Client: The surface this antibody Fv covers is a largely helical patch on antibiotic biosynthesis monooxygenase from Vibrio.

The target sequence is: MDTVTLTGYIIVPSKQLAQVRAAMVRHIQLTRQESGCLSFTISQDQANPQKFYVNESFVDKAAFEFHQSRVKRSYWGRVSQDVERHYKINGLDGDKSNNKDR

The starting design is: VH: DVKLQESGGGSVKLGGSLKLSCVVSGFTFGDEWMSWVRQTPEKRLELVAVILYGGSKKYYPDNVKGRFTISRDNAENTLYLQMSSLKSEDTALYYCARLDPDFGPLDYWGQGTSVTVSS VL: DIQLTQSPASLAVSLGQRATISCRASQSVNVFGLSFMHWYQHKPGQPPKLLIKYISTLESGVPARFSGSGSGTDFTLNIHPVEEEDTATYYCQHGDLFRVTFGGGTKLEIK

Structure prediction before any mutation:
């Protein structure tokens, strides 16, 4: 299986929390409509309102790259520029020059 | 450099048919929602059709539904609008445009191709 | 369906002054807590040009003299100071996925 998975969490600055949460709803909706998206969840931590767990699964590298490109152009991509991202991505290391495991 | 170029417009009689084309370059065409928007003689802008990046999902407002068909050829970077059963109210300047499904701005437009429907 | 009413239908503004164009929605354009409106400039012989998206975000290359504001049902495009090159028709637009609605347009002329 050439599936790509992304797991981890984000920390949203408190000043931007309301705006980012509002944008998150459409972001999830559009991501789940991508033909290569197998699963996509974002859930808020119960104790820390600024922390959101992220779990994503895509059918292959091309599907993940399509998702990344769409996100870059989206309203979500713009308003979430300042979130801290703590991700682990599996399934992208097809090229020898990559140091992408973070 | 983004370029959208429409063609295929012209004069046609009531009840006739035309097929419009739009050739696209400067972005990955197959990844985008595309649309046709027309400007009427009264200078109103109206959505005519939307097609998703995969080509299987298409949306039309009621006034053209059943008469117009949007399609795409992602290998040729070309968007199409097949128009049939044309009415006088279909007289307009037809633009192809890229539609951002995330709240709907249209950031790239072609120059337009003119369609005149006459009795 | 949402209808967008622009006012005025036309206006003439002296060079260097302020042009204010209004767009009113027939019902709230709120989608998941976000109320967005976009603005276009259309000059004859040219394609429409996206100026402002998401109420107030200027597109790349758009001069800072253009600004947008609004919420709920009432949205405004401001041009200050107005320059000769701003002679055009301006349209507001709301979108939600495939649902796209334009205002009727406002023709701006420079005296």
């Amino acid at each position: 299986m050439d599936t790509v998975t992304l797991t981890g969490y984000i920390i949203v600055p408190s000043k931007q929390l309301a705006q980012v949460r509002a944008a998150m709803v459409r972001h999830i909706q559009l991501t789940r409509q991508e033909s290569g998206c197998l699963s996509f969840t974002i859930s808020q931590d119960q104790a820390n309102p600024q922390k959101f767990y992220v779990n994503e699964s895509f059918v292959d590298k091309a599907a993940f790259e399509f998702h990344q490109s769409r996100v870059k152009r989206s309203y979500w991509g713009r308003v979430s520029q300042d979130v801290e991202r703590h991700y682990k991505i599996n399934g992208l290391d097809g090229d020898k020059s990559n140091n992408k495991d973070r | 450099d983004v370029k959208l170029q429409e063609s295929g417009g012209g004069s046609v009689k009531l009840g006739g048919s035309l097929k419009l084309s739009c050739v696209v370059s400067g972005f990955t065409f197959g990844d985008e929602w595309m649309s046709w928007v027309r400007q009427t003689p009264e200078k109103r802008l109206e959505l005519v059709a939307v097609i998703l990046y995969g080509g299987s999902k298409k949306y039309y407002p009621d006034n053209v539904k059943g008469r117009f068909t949007i399609s795409r050829d992602n290998a040729e970077n070309t968007l199409y609008l097949q128009m049939s059963s044309l009415k006088s109210e279909d007289t307009a300047l037809y633009y192809c445009a890229r539609l951002d499904p995330d709240f709907g701005p249209l950031d790239y437009w072609g120059q337009g191709t003119s369609v005149t429907v006459s009795s | 369906d949402i209808q967008l009413t622009q006012s005025p239908a036309s206006l003439a503004v002296s060079l260097g002054q302020r042009a204010t164009i209004s767009c009113r929605a027939s019902q709230s354009v709120n989608v998941f807590g976000l109320s967005f409106m976009h603005w276009y400039q259309h000059k004859p012989g040219q394609p429409p040009k996206l100026l402002i998206k998401y109420i107030s975000t200027l597109e790349s290359g758009v001069p800072a003299r253009f600004s947008g504001s609004g919420s709920g049902t009432d949205f405004t495009l401001n041009i200050h100071p107005v320059e000769e090159e701003d002679t055009a028709t301006y349209y507001c637009q709301h979108g939600d996925l495939f649902r796209v609605t334009f205002g009727g347009g406002t023709k701006l002329e420079i005296k």

How do they meet?

Consultant: All structures and binding effects here are inferred by computation, not observed, and numbering runs sequentially along each chain. The heavy CDR-H3 loop lies against target R26, L30 and Y75. Heavy E32 and light D96 form salt bridges with target R73 and R26, respectively, while light CDR-L1 covers target A22 and V25.

Client: Does heavy D31L + heavy D100E + light F36L make the association less stable?

Consultant: Yes, far less stable, by prediction. Originally heavy D31 rests on target F66, heavy D100 grazes target R73, and light F36 lies against target Y75. The variant has no reliable modelled arrangement, so the cause cannot be traced.

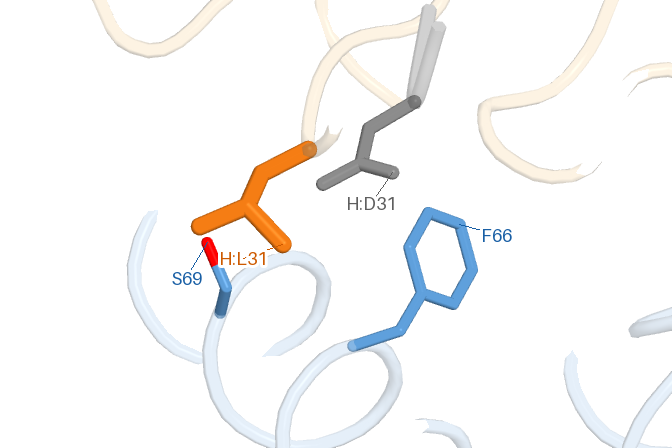
Heavy D31L beside target F66 and S69, with the old side chain gray, the new one orange and target residues blue. These views use one predicted model apiece and draw its polar contacts as dashes; the text goes by what most predictions agree on, which may be fewer bonds.

Client: Does heavy Y53D + light F32N + light L34V lose or gain affinity?

Consultant: It loses predicted affinity. Heavy position 53 trades a hydrogen bond to the target Q33 backbone for one to S35. The smaller light side chains give up target R26 at position 32 and A22 at position 34. Heavy F103 and light F36 also leave target Y75, so thinner packing may contribute.

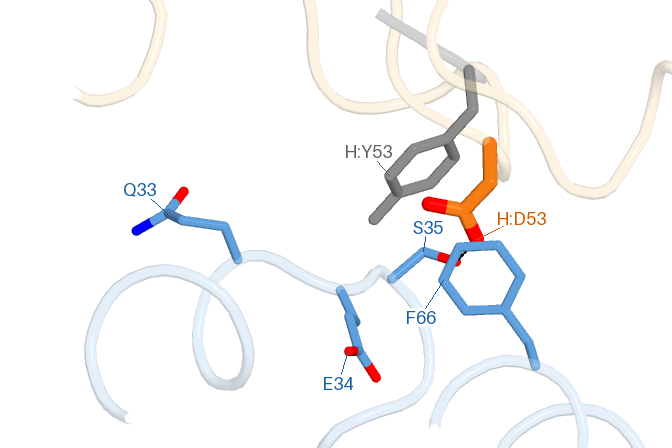
Heavy Y53D with target Q33, E34, S35 and F66.

Client: Does light L97Q improve or worsen binding?

Consultant: Neither; the prediction looks neutral. Glutamine keeps leucine's contact with target R26 and adds a hydrogen bond to Q33, which perhaps only repays the cost of taking an amide out of water.

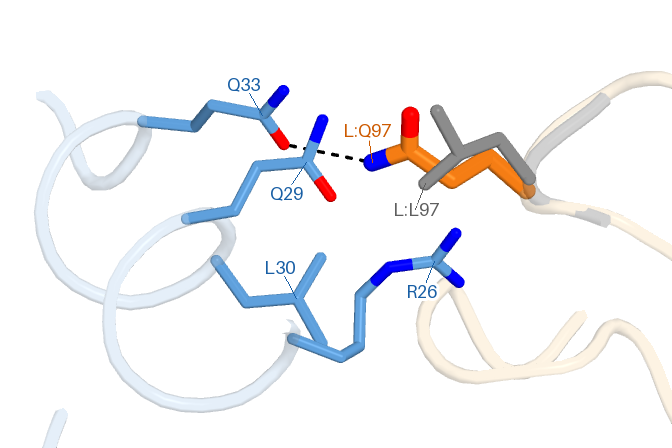
Light L97Q with target R26, Q29, L30 and Q33.

Client: Is heavy Y53I an improvement or a regression?

Consultant: A predicted regression. This CDR-H2 residue still touches target F66, but isoleucine has no polar tip to bond with the target Q33 backbone. That loss plausibly matters, though heavy P101 also leaves target L30.

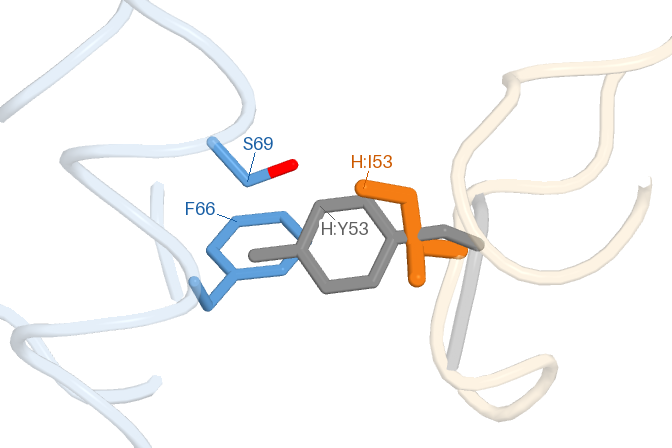
Heavy Y53I near target F66 and S69, with the old binder laid onto the new pose.

Client: Which way does binding move with heavy Y53K + light F32T + light L34F?

Consultant: No real change is predicted, so the starting design remains the running best. Heavy K53, long and polar-tipped, keeps the target Q33 backbone bond while swapping F66 for E34. Light T32 lets go of target V25 and only grazes R26, whereas light F34 adds target A23. Gains and losses may cancel.

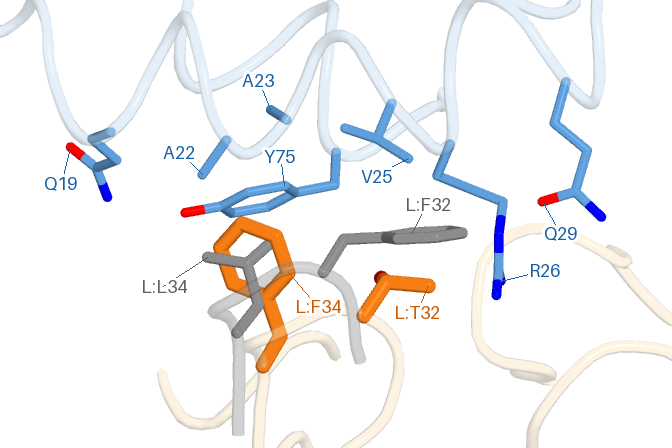
Light L34F and light F32T with target A22, A23, V25, R26 and Y75.

Client: Does heavy D102Y destabilize the association?

Consultant: Yes, severely, according to the prediction. Aspartate fits against target L30 and hydrogen-bonds to the Y75 backbone. Tyrosine yields no dependable pose, suggesting that a bulky ring cannot fill this compact polar role in CDR-H3.

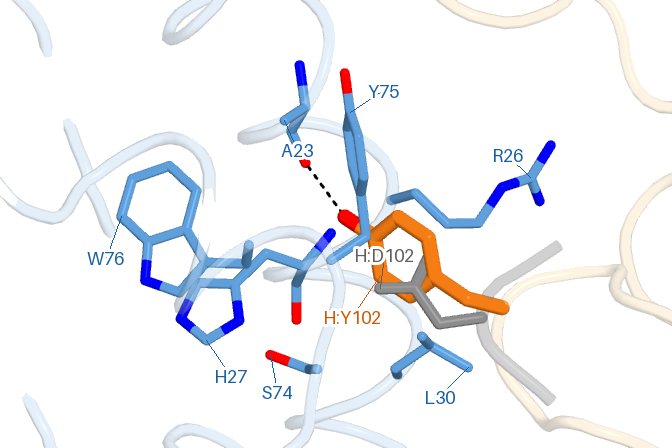
Heavy D102Y among target R26, L30, S74, Y75 and W76.

Client: Does heavy D31R + light L34N lose or gain affinity?

Consultant: It gains predicted affinity and becomes the running best. Heavy R31 touches target F66 as aspartate does. Light N34 only brushes target A22 and Y75, where leucine packs, and heavy D102 gains contact with Y75. These contacts do not clearly explain the gain or single out either replacement.

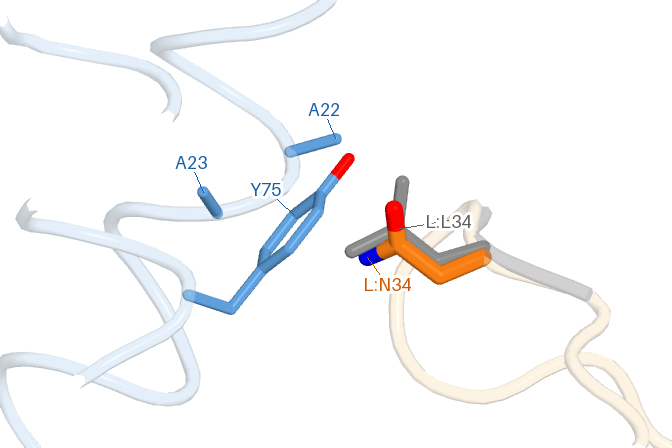
Light L34N with target A22, A23 and Y75.

Client: Does heavy P101W + light Y54R improve or worsen binding?

Consultant: Neither; predicted binding holds level. Tryptophan keeps proline's contact with target L30 and extends to R70 and R73. However, light R54 nearly abandons target Y75, and heavy F103 leaves target R26, possibly offsetting the added surface.

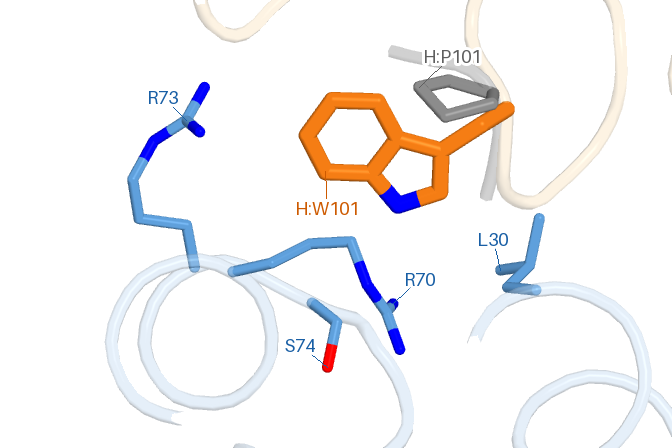
Heavy P101W with target L30, R70, R73 and S74.

Client: Is heavy R31K + heavy F103L + light F36Y an improvement or a regression?

Consultant: A large predicted regression. Heavy K31 retains target F66 and light Y36 retains target Y75, but heavy L103 loses target R26. A ring may suit that arginine better than leucine does, though the three replacements cannot be separated.

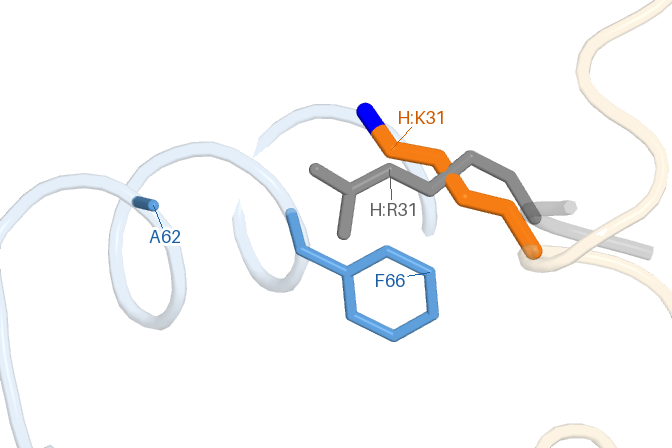
Heavy R31K with target A62 and F66.

Client: Which way does binding move with heavy R31G + heavy R98E + light N34H?

Consultant: Sharply downward, by prediction. Glycine removes the side chain resting on target F66, glutamate reverses a positive charge near target R73, and histidine puts a ring beside target A22. The charge reversal sounds helpful, but no trustworthy pose emerges to test that idea.

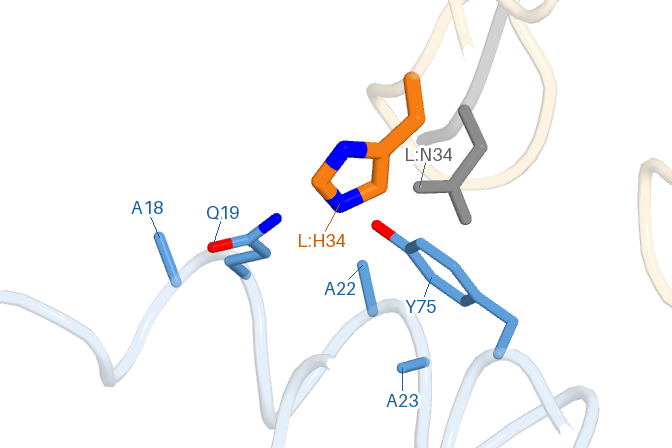
Light N34H with target A22, A23 and Y75.

Client: Does heavy G54D make the association less stable?

Consultant: No, it is predicted to be more stable, and this becomes the running best. Glycine makes no lasting contact, while aspartate just reaches target S35. Heavy Y53 gains a bond to the target S35 backbone and heavy D102 a backbone bond to target R26, so the benefit may be indirect.

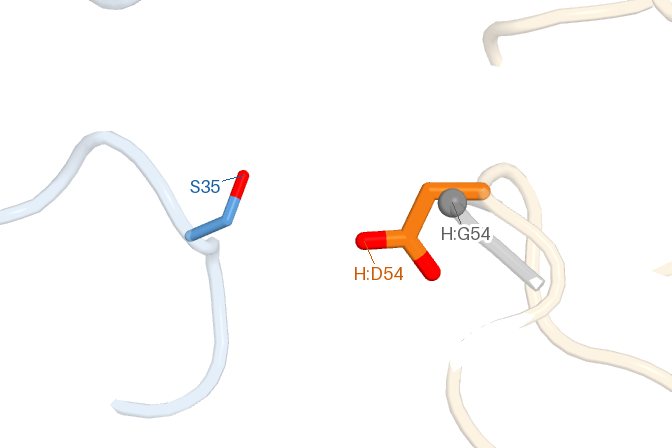
Heavy G54D beside target S35.

Client: Does heavy P101E + heavy F103Y + light F32N lose or gain affinity?

Consultant: It loses predicted affinity. Heavy E101 keeps target L30 and adds a salt bridge to R70, and heavy Y103 preserves the ring's contacts. But light N32 drops target R26, and heavy Y53 loses its target S35 bond. The new charge pair apparently does not compensate.

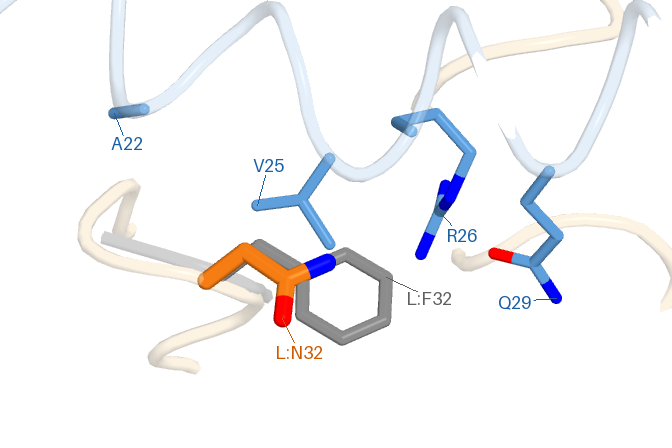
Light F32N with target A22, V25, R26 and Q29.

Client: Does heavy P101I + light F32L + light I55V improve or worsen binding?

Consultant: It greatly worsens predicted binding. Heavy I101 stays on target L30, light L32 exchanges target V25 for A22, and light position 55 has no lasting contact either way. Light Y54 leaves target Y75, but the contacts hardly explain so large a drop.

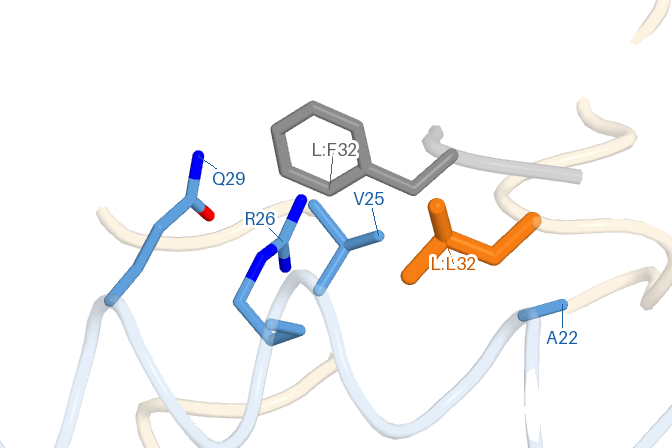
Light F32L with target A22, V25, R26 and Q29.

Client: Is heavy G30S + heavy P105S + light V31E an improvement or a regression?

Consultant: A predicted improvement, and the new running best. None of the new residues steadily touches the target, and the old ones at most graze it. The binder shifts: heavy W33 meets target L30, heavy D54 bonds to target S35, and heavy E32 loses its salt bridge. Altered loop shape may be responsible.

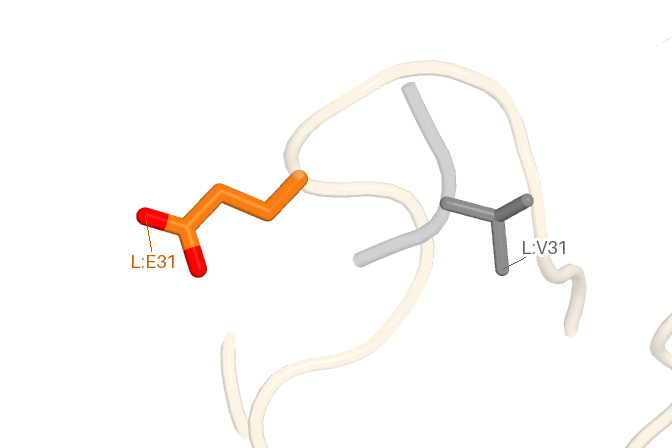
Light V31E, with the old binder laid onto the new pose and no target residue close enough to draw.

Client: Which way does binding move with heavy R31W + heavy Y53I + heavy F103L?

Consultant: Downward, in the prediction. The pose shifts, with heavy position 31 moving from target R73 to A62 and F66, and heavy position 53 from target F66 to E34 and S35. Heavy L103 loses target Y75, and heavy D54 its target S35 bond. Relieving repulsion at target R73 seems insufficient to cover these losses.

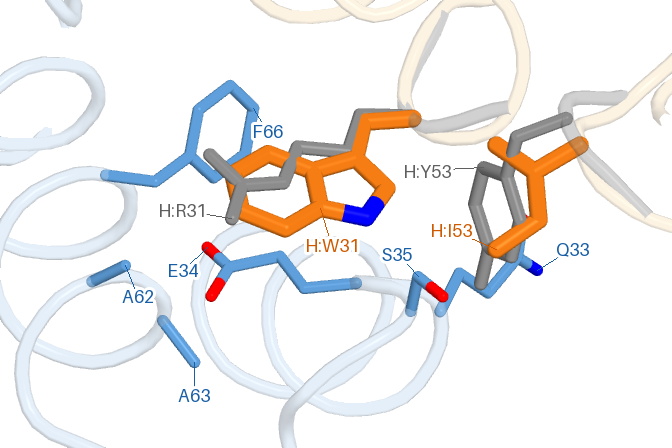
Heavy R31W and heavy Y53I with target E34, S35, A62 and F66, the old binder laid onto the new pose.

Client: Does heavy L52G + light N34R destabilize the association?

Consultant: Yes, predicted stability falls. Glycine removes a faint contact with target Q33, and heavy K57 loses its bond there. Light R34 keeps the backbone bond to target R26 but leaves V25. Another positive charge may be unwelcome near that arginine.

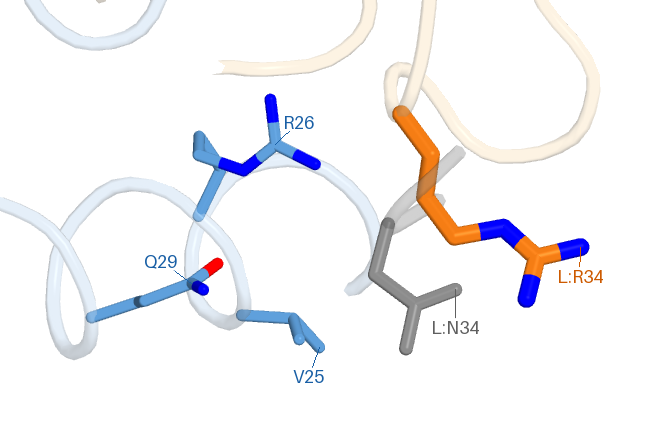
Light N34R with target V25, R26 and Q29.

Client: Does heavy P101I + light F32L + light S35N lose or gain affinity?

Consultant: It gains predicted affinity and becomes the running best. Heavy I101 retains proline's contacts with target R26 and L30, light L32 settles onto target V25, and light position 35 loses a faint touch on target R26. Heavy Y53 and S56 gain bonds to target S35. The first two replacements fare badly in the variant with light I55V, so the third replacement or the shifted pose probably matters.

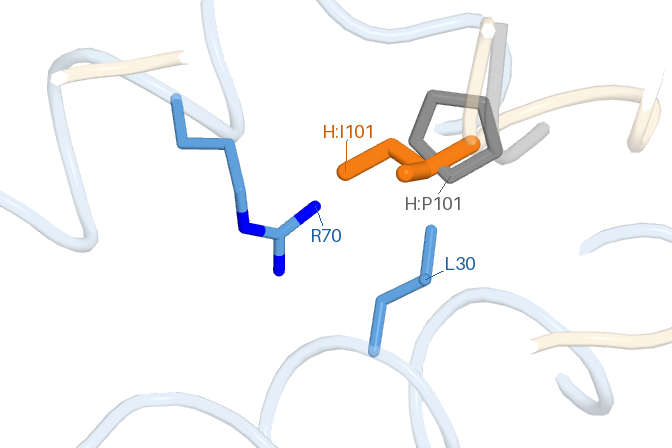
Heavy P101I with target L30 and R70.

Client: Does heavy D102S + light D96I + light L97I improve or worsen binding?

Consultant: It worsens predicted binding greatly, leaving no credible pose. In the running best, heavy D102 bonds to the target Y75 backbone, light D96 pairs with target R26, and light L97 lies against target R26 and Q29. Removing both carboxylates from this arginine-rich surface is a plausible cause.

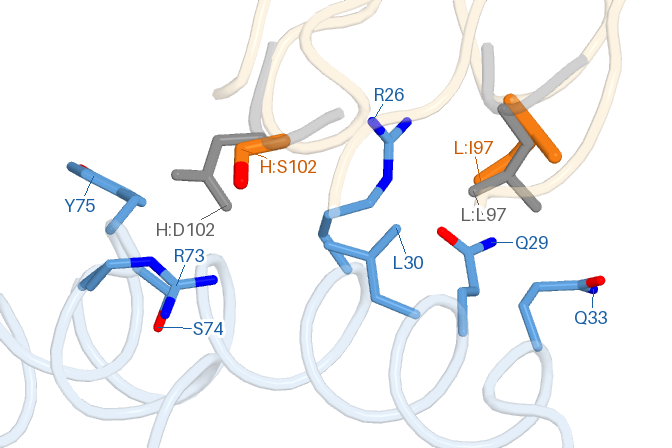
Heavy D102S and light L97I with target R26, Q29, S74 and Y75, the variant laid onto the earlier design's pose.

Client: Which design is best overall?

Consultant: The one carrying heavy G30S + D31R + G54D + P101I + P105S and light V31E + F32L + L34N + S35N. Its predicted binding is far better than the starting design's, with a confidently modelled interface.

Its sequence is: VH: DVKLQESGGGSVKLGGSLKLSCVVSGFTFSREWMSWVRQTPEKRLELVAVILYDGSKKYYPDNVKGRFTISRDNAENTLYLQMSSLKSEDTALYYCARLDIDFGSLDYWGQGTSVTVSS VL: DIQLTQSPASLAVSLGQRATISCRASQSVNELGNNFMHWYQHKPGQPPKLLIKYISTLESGVPARFSGSGSGTDFTLNIHPVEEEDTATYYCQHGDLFRVTFGGGTKLEIK

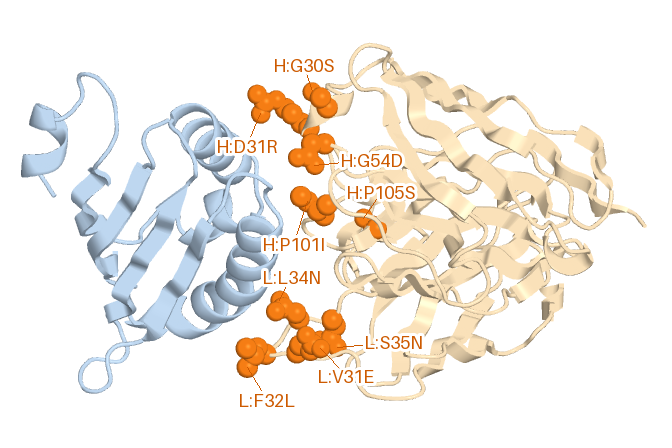
The whole final complex, with the target pale blue, the binder pale orange and side chains that differ from the start as orange spheres.

Client: What does this target want from a binder?

Consultant: The predictions favor aspartate at heavy 102 against the target Y75 backbone, and an aromatic ring at heavy 103 against its side chain. They favor an acid at light 96 for target R26, and nonpolar residues at heavy 101 and light 32 for target L30 and V25. Along target Q33 to S35, they favor hydrogen-bonding partners: heavy Y53, D54, S56 and K57.

They argue against tyrosine at heavy 102 and isoleucine at heavy 53, each tested alone. Leucine at heavy 103 and asparagine at light 32 are also suspect, though only tested in combinations. An extra hydrogen bond or salt bridge does not guarantee better predicted binding, especially when existing contacts are lost.